# Reshaping a nanobody's interface with a winged helix-turn-helix regulator

The starting nanobody was modeled with all three CDRs against its target, a winged helix-turn-helix transcriptional regulator from Micrococcales.

Target: MAIDVDAHEARRAQELLSLTATEFALLRYLAEHQRRVLSKDELLRKVWGADFDGAAHVVELYVSYLRKKVDSGREPLIHTVRGEGYVMRPPLA

Starting design: EVQLVESGGGLVQAGGSLRLSCVASGIGANLNLAAWYRQPPGNERDWVATILLDRTYYADSVKGRFTVSRDNAKNTLYLQMNSLEPEDTATYYCWDLDNRIWGQGTLVTVSS

CDR3 lay against target Thr20, Ala21, Thr22 and Tyr62. CDR1 and CDR2 covered the target helix bearing His57, Val58, Leu61 and Tyr62, while the binder's framework Trp47 met target Phe52 in a loop.

The structures and binding effects here, however plausible, were all computed rather than measured. Numbering is sequential along each chain, with no antibody scheme. Every mutation was in the binder, and each round was compared with the parent sequence, the best design up to that point.

## The helix face and target Thr22

Round 1 made Leu33→Tyr + Leu53→Tyr. Leu33 had rested on target Leu61 and Tyr62, while Leu53 only grazed Leu61. If both were applied, predicted binding went down. The variant could not be placed reliably, perhaps because two aromatic rings crowded the helix.

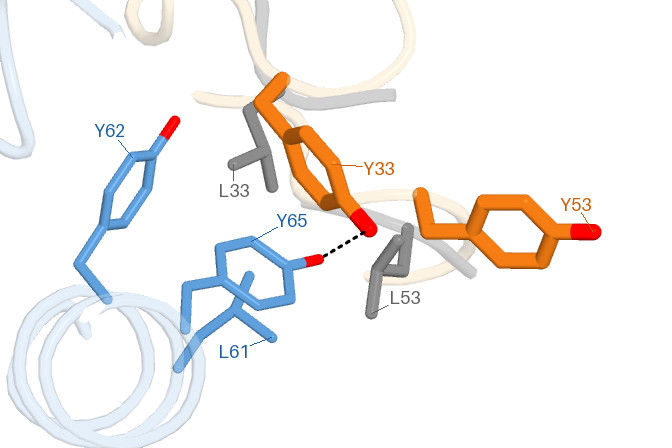
Leu33→Tyr + Leu53→Tyr by target Leu61, Tyr62 and Tyr65, with old side chains gray, new ones orange and target residues blue. In every panel, a dashed line is a polar contact in that particular model; a bond that most other predictions lack is treated as absent in the text.

Round 2 made Arg55→Ser + Asp98→Tyr. Arg55 had hydrogen-bonded to target His57, and Asp98 to target Thr22 and Tyr62. After these mutations, the binder was predicted to bind more loosely. Its position became uncertain, and either the shortened reach at 55 or the bulk at 98 could have been responsible.

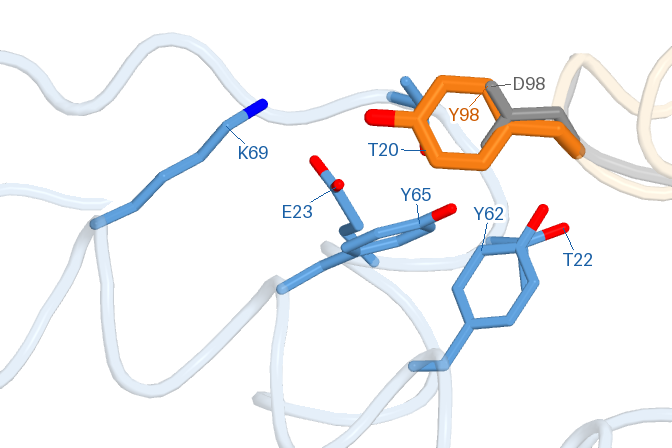
Asp98→Tyr near target Thr20, Thr22 and Tyr62, laid onto the parent's pose.

Round 3 made Leu52→Phe + Asp98→Gln. Leu52 had leaned on target Val58, and Asp98 had sat against target Thr20 and Tyr62. The pair yielded a looser binder in the model, with no dependable docking. Both replacements were larger, so crowding was plausible at either site.

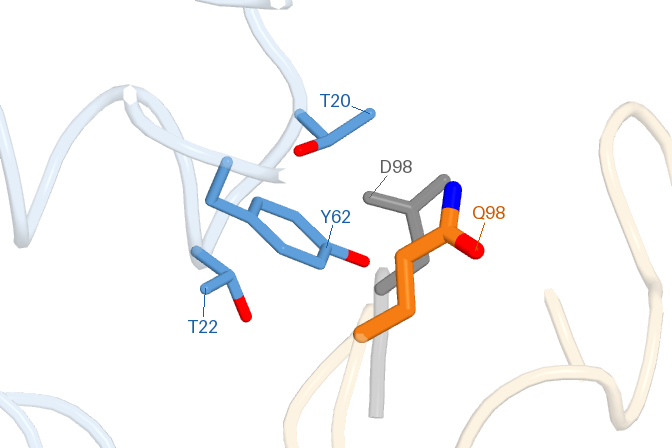
Asp98→Gln beside target Thr20, Thr22 and Tyr62.

Round 4 made Tyr57→Leu + Leu97→Lys. Tyr57 had covered target Gly54, while Leu97 touched target Phe52 and bonded through its backbone to target Thr22. When these were modeled, the complex was destabilized and its geometry unresolved. Lysine may have put a charge into a greasy site, though the lost ring could also have mattered.

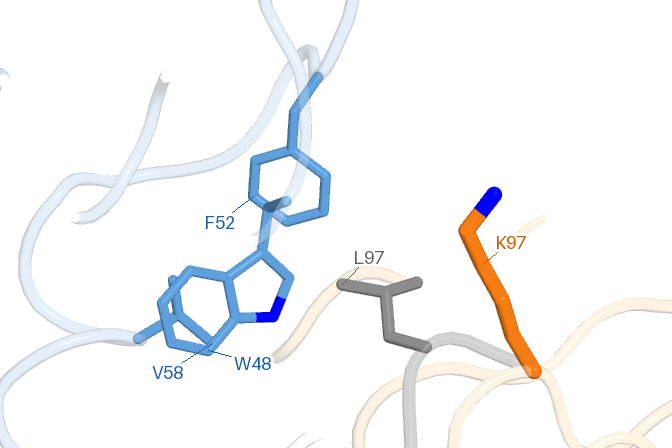
Leu97→Lys near target Trp48, Phe52 and Val58.

## CDR3 and the surface around target Phe52

Round 5 made Leu97→Ile + Asn99→Trp. Leu97 had contacted target Phe52 and Thr22, whereas Asn99 merely brushed target Ala21. This variant's predicted binding outperformed the parent's, and it became the new parent sequence.

Ile97 kept its predecessor's contacts and added target Tyr62, and Trp99 settled on target Thr20, although binder Trp47 lost touch with Phe52. Extra nonpolar contact probably helped, but neither mutation could be credited alone.

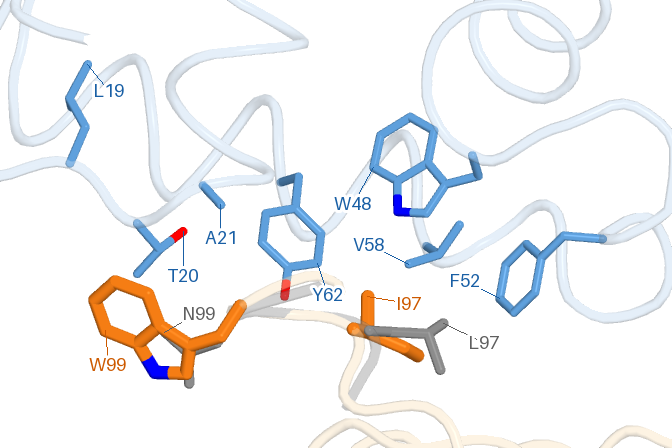
Leu97→Ile + Asn99→Trp among target Thr20, Ala21, Phe52 and Tyr62.

Round 6 made Asp98→Tyr alone. In this parent, Asp98 had hydrogen-bonded to target Thr20, Ala21, Thr22 and Tyr62, largely through backbone atoms. The predicted verdict was much worse binding, with no credible placement. A large ring probably kept the loop from approaching closely enough to make those bonds.

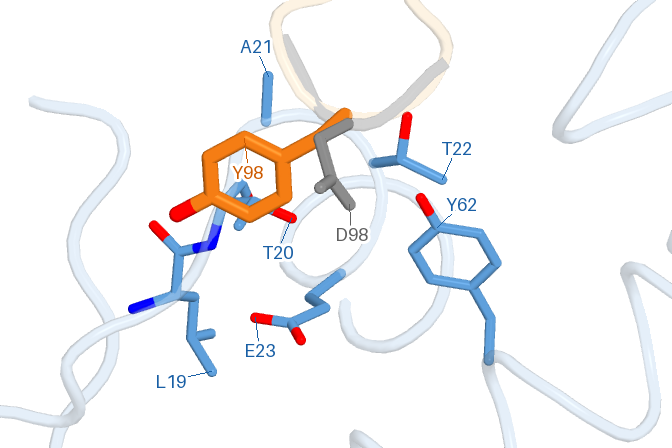
Asp98→Tyr near target Thr20, Ala21, Thr22 and Tyr62, laid onto the parent's pose.

Round 7 made Leu33→Phe + Ile97→Phe. Both old residues had touched target Tyr62, and Ile97 also met target Phe52. With both applied, predicted binding fell sharply and the orientation was left in doubt. Since the sites stayed hydrophobic, size or shape was the likelier problem.

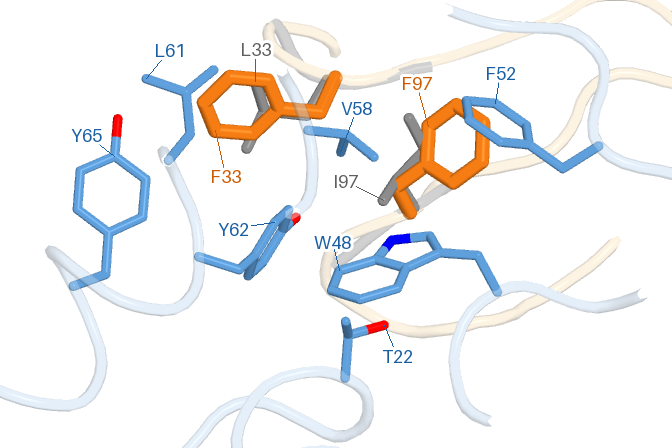
Leu33→Phe + Ile97→Phe around target Phe52, Leu61 and Tyr62.

Round 8 made Ala35→Tyr, where the CDR1 alanine had only just reached target Phe52. Afterward, the binder was expected to bind far more loosely, and no convincing complex emerged. The light contact apparently did not mean there was room for a ring.

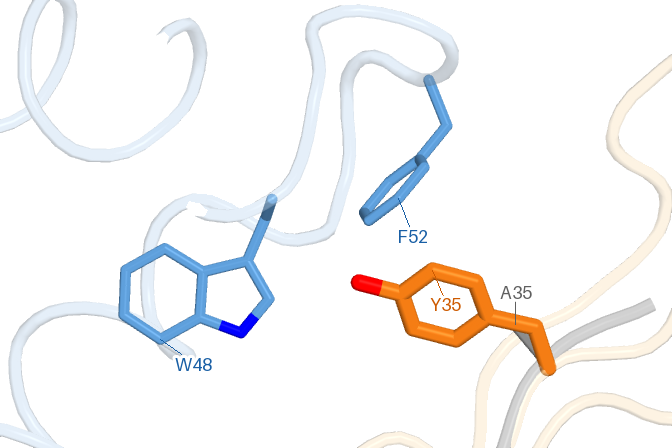
Ala35→Tyr near target Trp48 and Phe52.

Round 9 made Ile97→Thr + Arg100→Tyr. Ile97 had nestled against target Phe52 and Tyr62, while Arg100 lay on target Ala21 and bonded to the backbone of target Val47. Together they yielded a much looser predicted binder, without a trustworthy pose. Threonine offered less nonpolar surface and tyrosine lacked arginine's flexible reach, so either could have been costly.

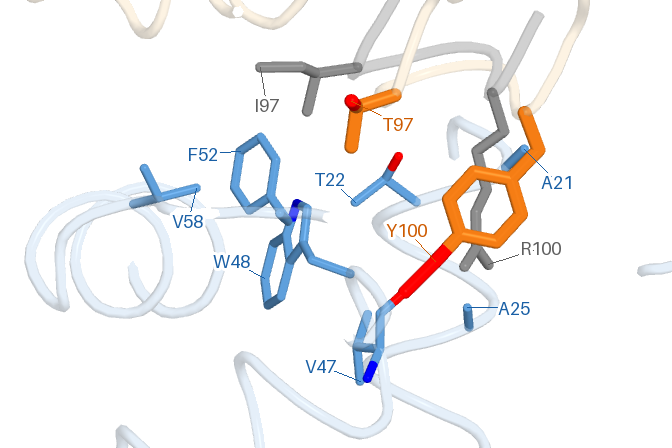
Ile97→Thr + Arg100→Tyr near target Ala21, Val47 and Phe52.

## The polar contacts and the helix edge

Round 10 made Leu33→Asn + Asp98→Ser. Leu33 had rested on target Tyr62, and Asp98 had bonded to that tyrosine and to target Thr20 through Thr22. When the pair was modeled, the complex was greatly stabilized, and both mutations were carried forward.

Asn33 stayed against Tyr62 and gained hydrogen bonds to it and to target Tyr65. Ser98 preserved the aspartate's bonds and also nestled against Tyr62. Small, neutral polar groups seemed to suit these tyrosines, perhaps partly by avoiding a buried charge, but the two contributions were not separated.

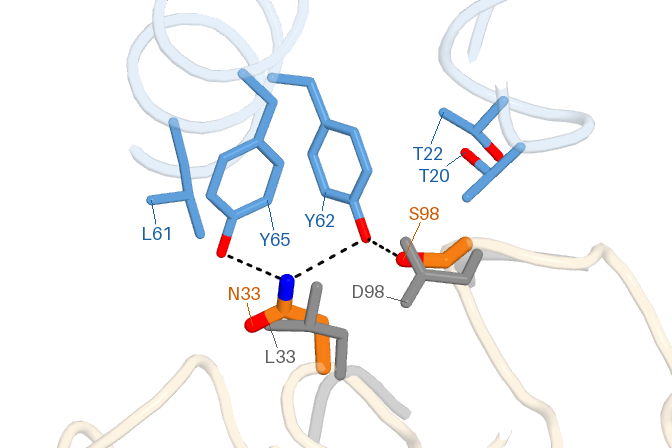
Leu33→Asn + Asp98→Ser by target Thr20, Thr22, Tyr62 and Tyr65.

Round 11 made Asn33→Tyr + Arg100→Ser. Asn33 had bonded to target Tyr62 and Tyr65, and Arg100 to target Thr22 and the Val47 backbone. The variant's computed binding badly underperformed the parent's, and its docking was unreliable. Two sets of hydrogen bonds were probably disturbed at once.

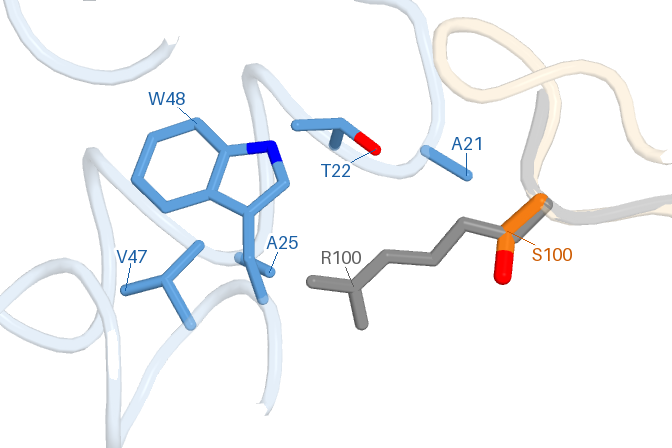
Arg100→Ser near target Ala21, Thr22 and Val47, laid onto the parent's pose.

Round 12 made Arg100→Gln alone, replacing the side chain that had spanned target Ala21, Thr22 and Val47. The modeled verdict was a steep loss of binding. Gln100 retained the Thr22 hydrogen bond but lost both the Ala21 contact and the bond to the Val47 backbone. Arginine's length and positively charged, hydrogen-donating tip therefore looked important.

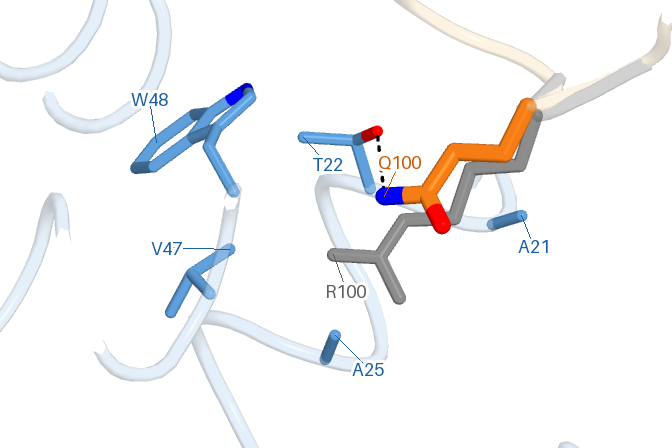
Arg100→Gln beside target Ala21, Thr22 and Val47.

Round 13 made Leu53→Glu, where the leucine had lain against target Leu61. With it applied, predicted binding stayed about flat, and the parent was kept. Glu53 still touched Leu61 and added contact and a hydrogen bond with target Tyr65. The cost of pulling water off a carboxylate may have canceled that gain.

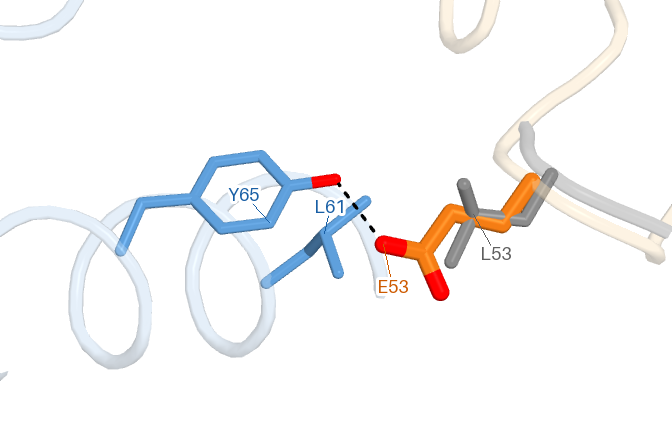
Leu53→Glu beside target Leu61 and Tyr65.

Round 14 made Asn33→Glu + Leu52→Arg. Asn33 had engaged target Tyr62 and Tyr65, while Leu52 sat on target His57 and Val58. After this, the binder was predicted to bind much more loosely, with no settled position. Both sites received longer, charged side chains, which may have fitted the helix poorly.

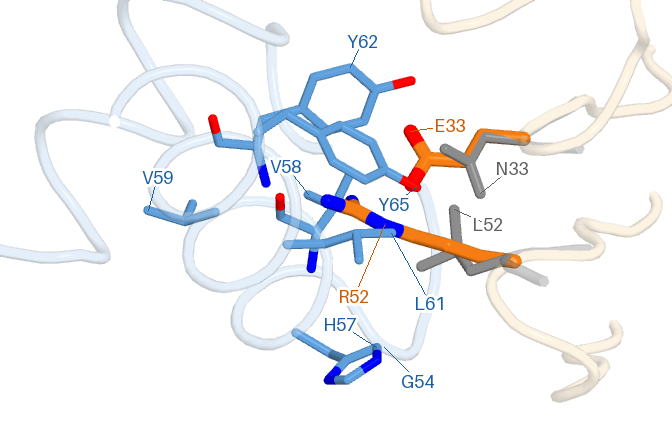
Asn33→Glu + Leu52→Arg near target His57, Val58, Tyr62 and Tyr65, laid onto the parent's pose.

Round 15 made Ser98→Gly. The serine had fitted against target Thr20 and Tyr62, its hydroxyl bonding to the latter. The mutation yielded a looser binder in the prediction. Gly98 kept backbone bonds to target Ala21, Thr22 and Tyr62, but lost the side-chain bond, the packing and the bond to Thr20. A small side chain apparently did more here than none.

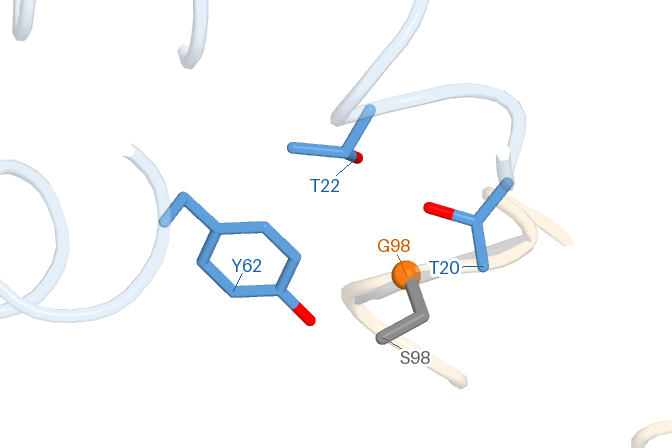
Ser98→Gly by target Thr20, Thr22 and Tyr62.

## CDR2 and CDR3 against the target's loops

Round 16 made Thr50→Ile in CDR2, where the threonine had scarcely met target Phe52. When it was modeled, the complex was stabilized, and this variant became the parent sequence.

Ile50 pressed against target Phe52 and Ala55. Trading a hydroxyl for a larger hydrocarbon group, with the same branching near the backbone, likely filled this nonpolar patch better. The gain came even though binder Asp46 now lay near the like-charged target Asp51.

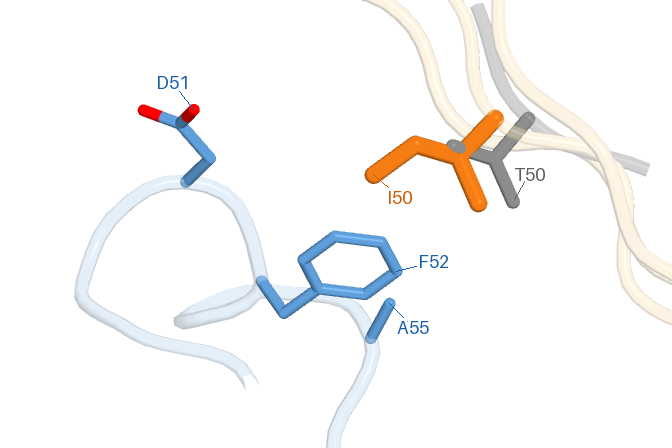
Thr50→Ile beside target Asp51, Phe52 and Ala55.

Round 17 made Ile97→Asn + Ser98→Glu. Ile97 had touched target Phe52 and Tyr62, and Ser98 had bonded to Tyr62 and target Thr20 through Thr22. Predicted binding fell far short of the parent's, and the variant could not be located with confidence. Polarity at 97, or length and charge at 98, could have explained it.

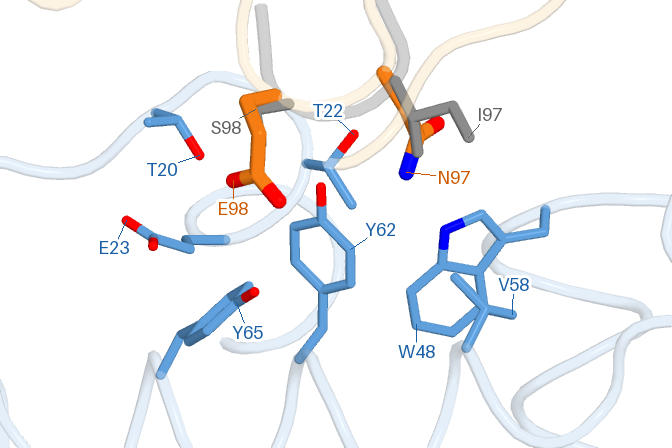
Ile97→Asn + Ser98→Glu near target Thr20, Thr22 and Tyr62, laid onto the parent's pose.

Round 18 made Ser98→Leu, replacing the serine tucked between target Thr20 and Tyr62. The computed verdict was far weaker binding, with no reliable arrangement. Leucine had no hydrogen-bonding group and was bulkier, matching the picture from tyrosine of a cramped, polar site.

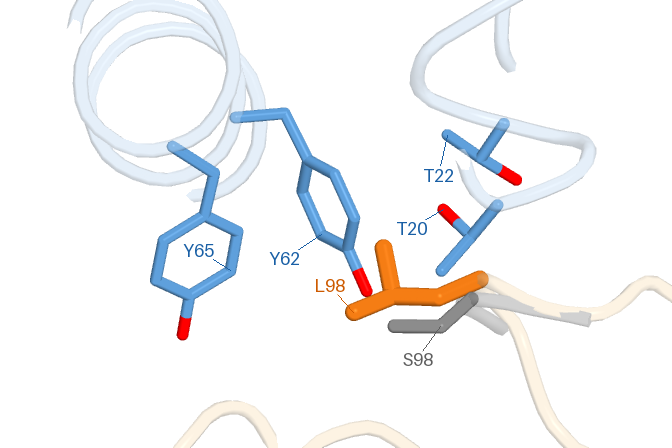
Ser98→Leu near target Thr20, Thr22 and Tyr62, laid onto the parent's pose.

Round 19 made Ile50→Leu + Tyr57→Leu. Ile50 had contacted target Phe52 and Ala55, and Tyr57 had covered target Gly54 and Ala55. With both applied, predicted binding went down.

Leu50 kept only Phe52, and Leu57 only Ala55. Binder Trp95 gained contact with Phe52 and the repulsion between binder Asp46 and target Asp51 disappeared, but these apparently did not offset the thinner coverage of the loop.

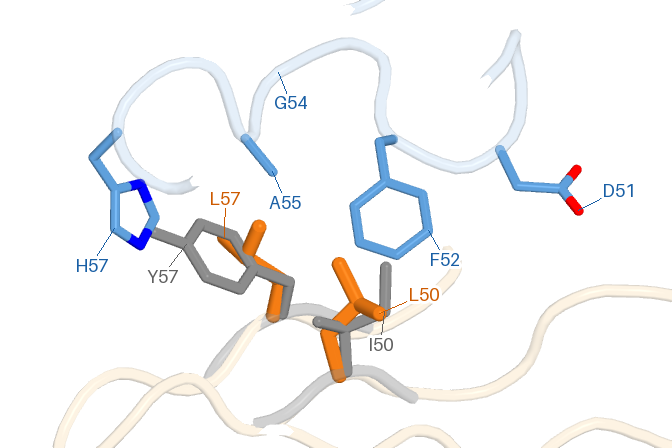
Ile50→Leu + Tyr57→Leu by target Phe52, Gly54 and Ala55.

## What the target wanted

The best design came from round 16 and carried Leu33→Asn + Thr50→Ile + Leu97→Ile + Asp98→Ser + Asn99→Trp. It was predicted to bind far better than the start, with a confidently modeled interface.

Final design: EVQLVESGGGLVQAGGSLRLSCVASGIGANLNNAAWYRQPPGNERDWVAIILLDRTYYADSVKGRFTVSRDNAKNTLYLQMNSLEPEDTATYYCWDISWRIWGQGTLVTVSS

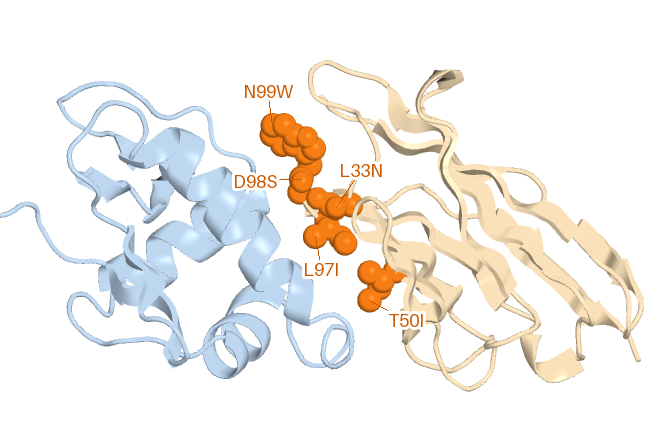
The whole final complex, target pale blue and binder pale orange, with side chains that differ from the start as orange spheres.

The predictions favored a CDR3 whose backbone lay close against target Thr20 through Thr22. Binder position 98 suited a small polar side chain, with serine preferred to glycine or leucine. Position 100 favored arginine, which reached the target Val47 backbone. Ile97 against target Phe52 and Tyr62, Trp99 on target Thr20, and Asn33 bonding to target Tyr62 and Tyr65 were also favored, though each was only tested alongside another mutation.

In CDR2, the predictions favored isoleucine at 50 over target Phe52 and Ala55. Binder Leu52, Arg55 and Tyr57 covered the neighboring target surface and looked worth keeping, again on paired evidence, while position 53 accepted leucine or glutamate.

The clearest things to avoid were bulk at binder positions 35 and 98 and shortening Arg100. Aromatic rings at 33 or 97 and polar side chains at 97 appeared only in pairs that were predicted to bind worse, so they were suspect too.